Nanobody variants against the RNA-binding protein KhpA

An exposed leucine on a β-strand marks this site on KhpA, a bacterial RNA-binding protein. The starting nanobody gathers CDR1 and CDR2 around it, while CDR3 reaches across the neighbouring strands to the helices. All structures and binding outcomes here are computed by a model, not measured.

Target sequence: MKKALKYIVSQIVDNPEKVEIGELEDQEMINFTITVASSDMGRIIGKNGKVIRAIRNVVKISAIKQNKKINIALIENTPQPLA

Starting nanobody: QWQLVESGGGLVQAGGSLRLSCTASGFTSSKTFFGWYRQTAGNEREWVAAILRSGSTSYADSVKGRFTISRDNAKNTVYLQMNSLKPEDTAVYYCAAFDFGPEIGRVQTKYWGQGTPVTVSS

Numbering runs sequentially along each chain, without an antibody scheme. Every change is in the binder, and each candidate is built on and compared with the baseline, the best design so far.

Q: In CDR2, S54 grazes target D26 and S56 hydrogen-bonds to the backbone of target E25. What does S54R/S56H do?

A: The candidate is predicted to bind far more weakly and is set aside. The model cannot place it reliably. Larger side chains may crowd this strand, though neither change can be singled out.

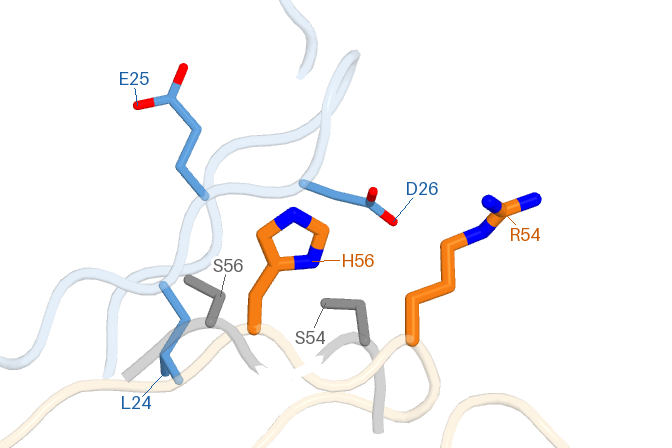
S54R/S56H near target L24, E25 and D26, with old side chains in gray, new ones in orange and target residues in blue. In every panel, a dashed line is a polar contact in that particular model; the text counts only contacts that most of the models share.

Q: What about K110L, where a CDR3 lysine rests against target I75 and E76?

A: Predicted binding is tighter, and this becomes the baseline. L110 keeps the I75 contact, while binder Q108 now touches I75 and gains a backbone hydrogen bond with target E76. Leucine probably suits the nonpolar I75 better than a charged lysine does.

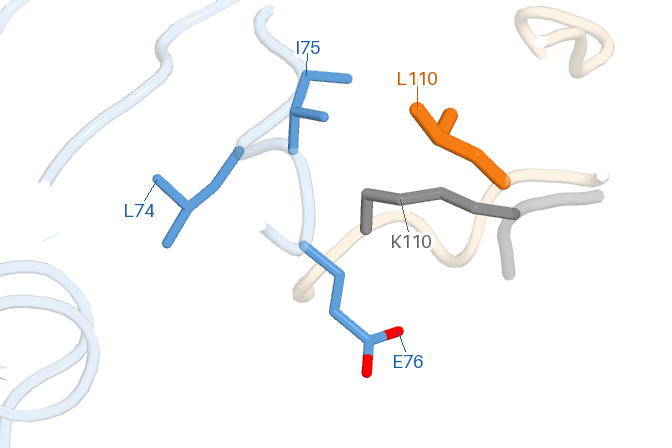
K110L beside target L74, I75 and E76.

Q: G101 in CDR3 only brushes target N71. How does G101A fare?

A: Predicted binding is essentially unchanged, so glycine stays. The alanine finds no lasting partner on the target, which suggests its methyl group has little to contribute.

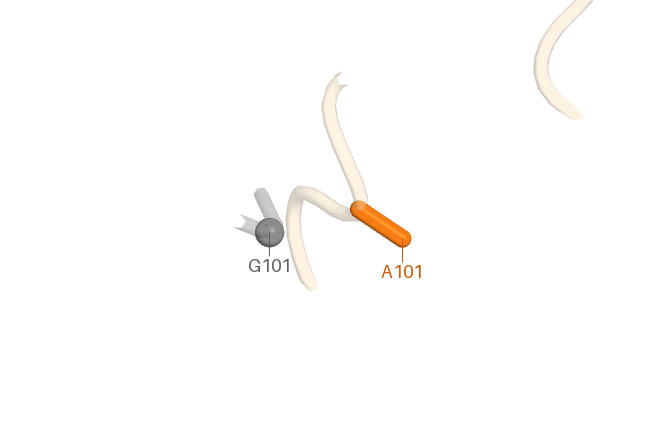
G101A, with no target residue near enough to draw.

Q: V107 in CDR3 lies against target helix residues M41 and I45 and loop residue E76. What follows from V107F?

A: It is predicted to bind about as tightly as the baseline, which stands. The ring keeps those partners and adds target I44, L74 and I75. There seems to be room for an aromatic group, but the extra contacts bring no clear benefit.

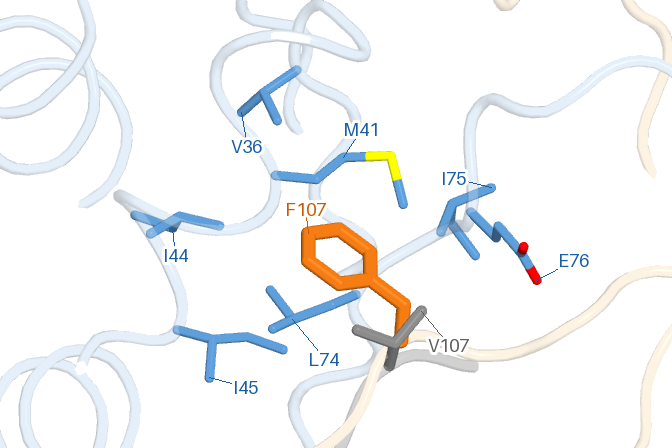
V107F among target M41, I44, I45, L74, I75 and E76.

Q: In CDR3, F100 covers target N31, T33, N71 and A73, while Q108 touches target I75 and pairs its backbone with L74 and E76. What happens with F100H/Q108N?

A: This pair is predicted to bind more weakly and is dropped. H100 holds no stable contact, and N108 touches target A73 but loses the backbone pairing. Either the smaller, more polar ring or the shorter amide could be responsible.

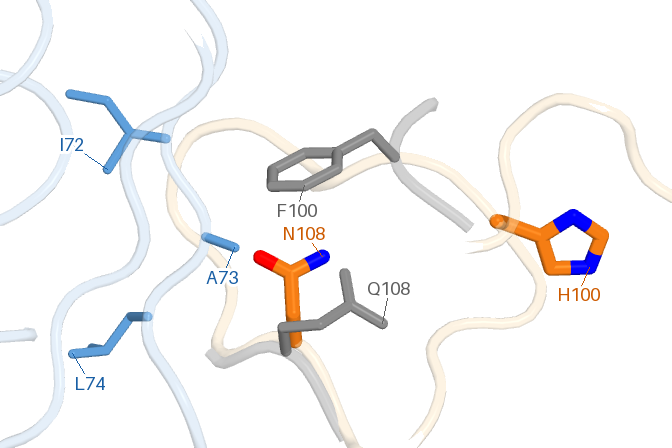
F100H/Q108N near target I72, A73 and L74, with the old binder laid onto the new pose.

Q: F33 in CDR1 leans on target L24 and T33, next to the patch under binder F100. What is the effect of F33N/F100N?

A: Far weaker binding is predicted, and the baseline holds. No dependable arrangement of the complex emerges. Two small amides probably cannot cover the sheet as the two rings do.

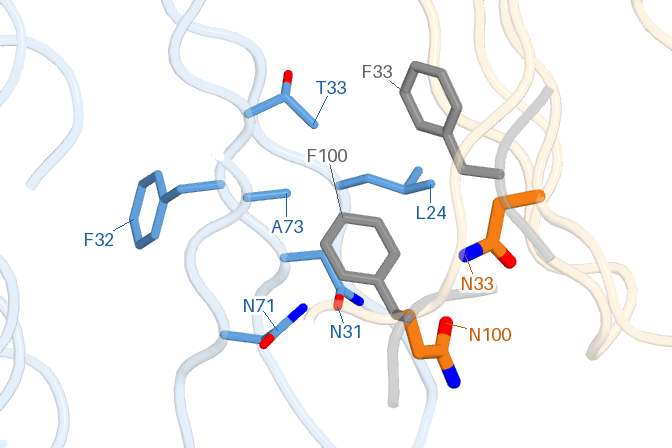
F33N/F100N over target L24, N31, T33, N71 and A73.

Q: And F100N/Q108T, which alters the ring on that patch and the glutamine running along target L74 to E76?

A: The candidate is predicted to bind more weakly and is not kept. N100 scarcely reaches target N71 and A73. T108 retains the I75 contact and the backbone bond to L74, but not the one to E76. Lost packing and reduced pairing may both matter.

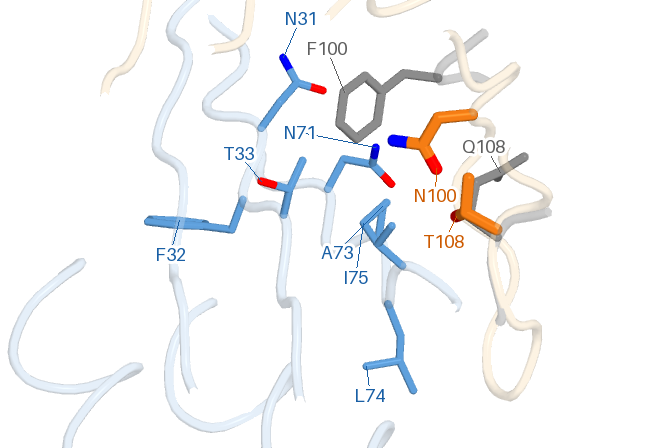
F100N/Q108T with target N31, T33, N71, A73, L74 and I75.

Q: In CDR2, I51 has only glancing contact with target L24, while S56 touches L24 and bonds to the E25 backbone. Where does I51W/S56T lead?

A: It leads to much weaker predicted binding, so both original residues stay. The model finds no convincing placement. Tryptophan might distort CDR2, or threonine's branch might disturb the hydrogen bond, but there are no contacts to decide between them.

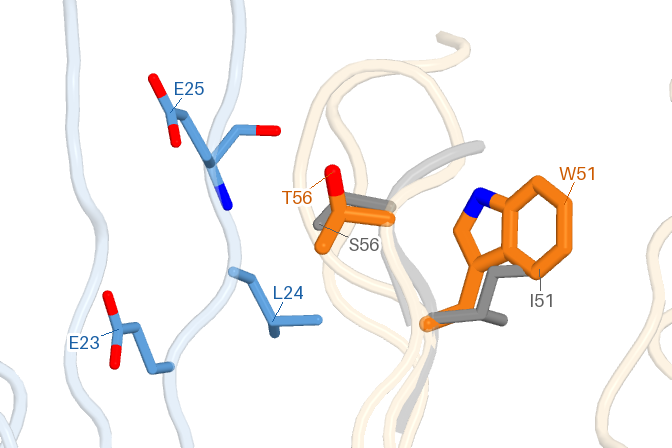
I51W/S56T laid onto the earlier design's pose, near target E23, L24 and E25.

Q: What comes of F100W/V107Y, changing the ring over target N31, T33, N71 and A73 and the valine against target M41, I45 and E76?

A: The candidate is predicted to bind more tightly, and both changes enter the baseline. W100 covers the same patch, Y107 meets target M41, L74 and E76, and binder R106 now reaches target I45 and N48. Binder T109 also settles against E76. The larger rings may seat CDR3 better, though their separate shares are unknown.

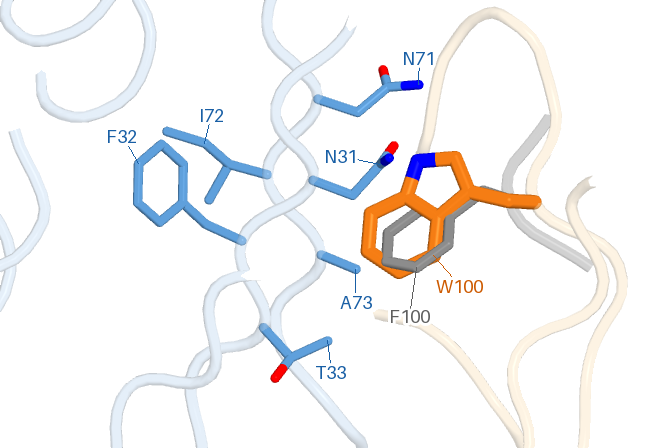
F100W over target N31, T33, N71 and A73.

Q: With W100 on that patch and its CDR3 companion T109 against target E76, how does W100N/T109Y compare?

A: Predicted binding is far weaker, and the pair is discarded. The complex is too uncertain to read. Losing the ring at 100 is a plausible cause, in line with the earlier asparagine candidates, but the bulky tyrosine may contribute.

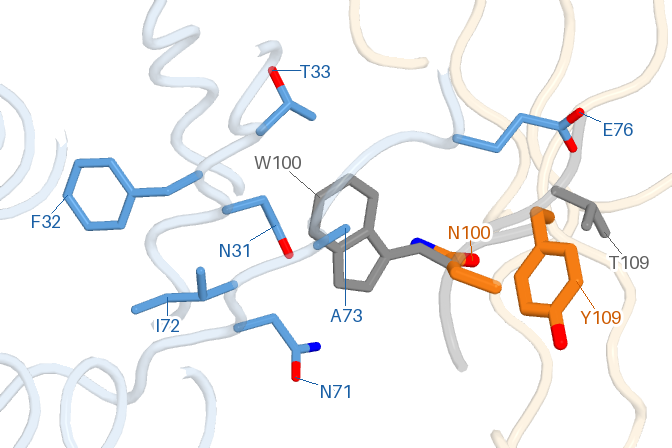
W100N/T109Y laid onto the earlier design's pose, with target N31, T33, N71, A73 and E76.

Q: The backbone of G105 in CDR3 hydrogen-bonds to target R56, and Q108 still touches target I75 and pairs with L74 and E76. What does G105E/Q108F bring?

A: It is predicted to bind much more weakly, leaving the baseline in place. E105 touches R56 without the hydrogen bond, while F108 keeps the backbone pairing and trades I75 for target A73. The loop may need glycine's flexibility, although the contacts hardly explain so large a drop.

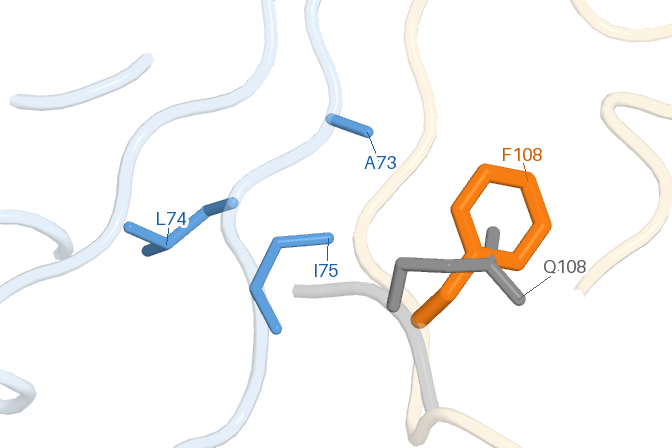
Q108F beside target A73, L74 and I75.

Q: L110 sits on target I75 and now has a backbone hydrogen bond to E76. What does the model make of L110I?

A: It predicts weaker binding, so leucine remains. I110 still touches I75, but the hydrogen bond is gone, as is binder T109's contact with E76. Isoleucine branches closer to the backbone, which may shift this stretch of CDR3.

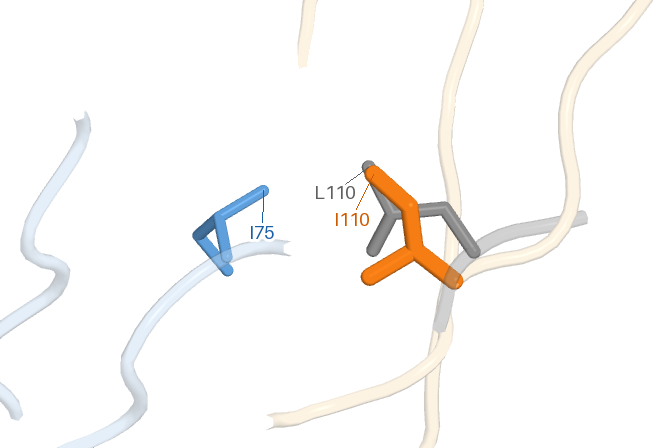
L110I against target I75.

Q: F33 contacts target L24 and T33, and Y107 contacts target M41, L74 and E76. How does F33N/Y107I turn out?

A: The candidate is predicted to bind far more weakly and goes no further. As with the other F33N candidate, no reliable complex appears. That hints at a need for a ring at 33, although the change at 107 cannot be cleared.

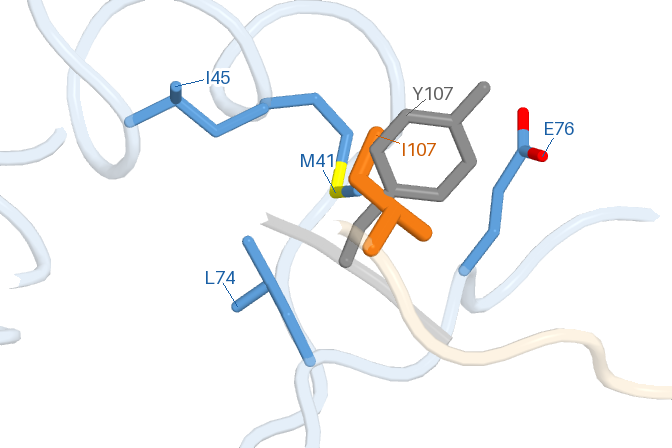
Y107I among target M41, I45, L74 and E76.

Q: What about F33Y/W100F, which replaces the ring on target L24 and T33 and the ring on target N31, T33, N71 and A73?

A: Tighter binding is predicted, making this the new baseline. Y33 and F100 touch the same residues as their predecessors, so the contacts do not explain the gain. The two rings share target T33 and may simply fit together better in this combination.

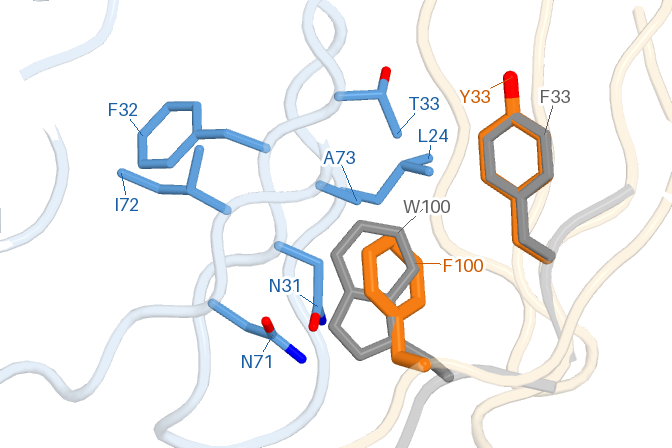
F33Y/W100F over target L24, N31, T33, N71 and A73.

Q: F98 in CDR3 lies on target A73 and I75, while L110 touches I75 and bonds to E76. What results from F98Y/L110G?

A: This pair is predicted to bind far more weakly and is left behind. Y98 keeps only I75, G110 merely skims target E76 and Q80, and binder E103 loses its salt bridge to target K60. Stripping nonpolar cover from I75 is a likely cost, though the new hydroxyl could also interfere.

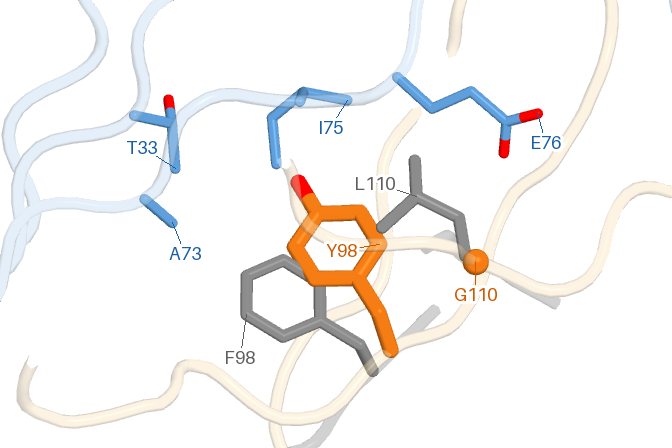
F98Y/L110G near target T33, A73, I75 and E76.

Q: S56 nestles against target L24 and E25 and bonds to the E25 backbone. What does S56F do alone?

A: Predicted binding is weaker, and serine stays. F56 touches target E25 and D26 but gives up L24 and the hydrogen bond. A small hydroxyl side chain seems to suit this exposed backbone better than a large nonpolar ring.

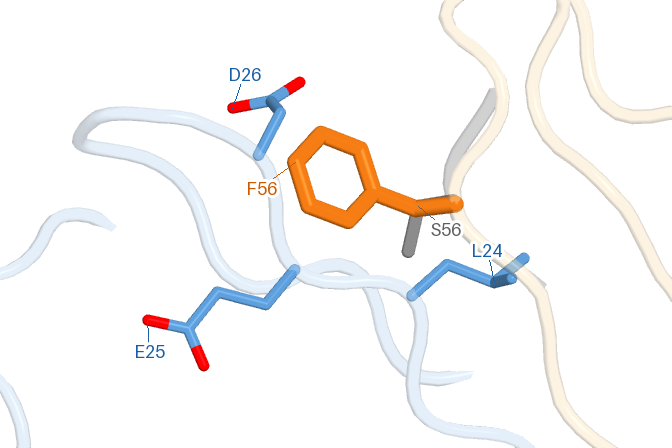
S56F beside target L24, E25 and D26.

The best design overall carries F33Y/V107Y/K110L, with position 100 back at phenylalanine. It is predicted to bind far more tightly than the start, and the model is moderately confident of its interface.

Final nanobody: QWQLVESGGGLVQAGGSLRLSCTASGFTSSKTYFGWYRQTAGNEREWVAAILRSGSTSYADSVKGRFTISRDNAKNTVYLQMNSLKPEDTAVYYCAAFDFGPEIGRYQTLYWGQGTPVTVSS

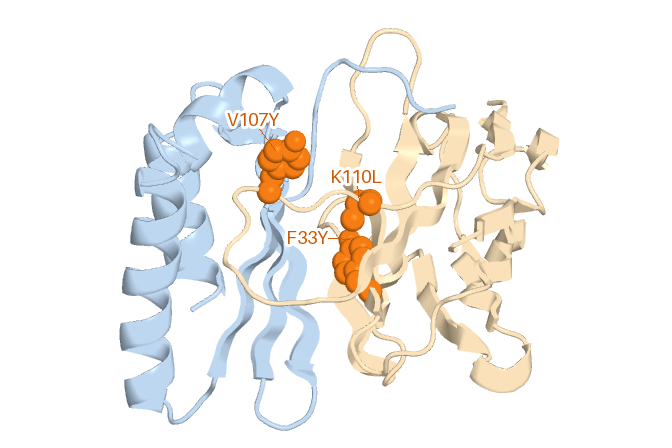
The whole final complex, with the target in pale blue, the binder in pale orange and side chains that differ from the start as orange spheres.

What this target wants, as far as the predictions go, is aromatic cover for its sheet. They favor tyrosine or phenylalanine at binder position 33, over target L24 and T33, and phenylalanine or tryptophan at 100, over target N31, T33, N71 and A73. Y33 with F100 is the best combination tried. Around target I75 they favor leucine at binder 110, ahead of both lysine and isoleucine, alongside F98. Binder 107 has room for a ring near target M41, although phenylalanine alone adds nothing and tyrosine is tested only with a second change.

The favored designs also preserve hydrogen bonds to the target backbone, from binder S56 to E25 and from binder Q108 to L74 and E76, and they keep G105 beside target R56. The predictions argue directly against phenylalanine at 56 and isoleucine at 110. On the less certain evidence of paired changes, they also discourage small polar residues at 33 and 100, added bulk in CDR2, glycine at 110, and replacing G105 or Q108.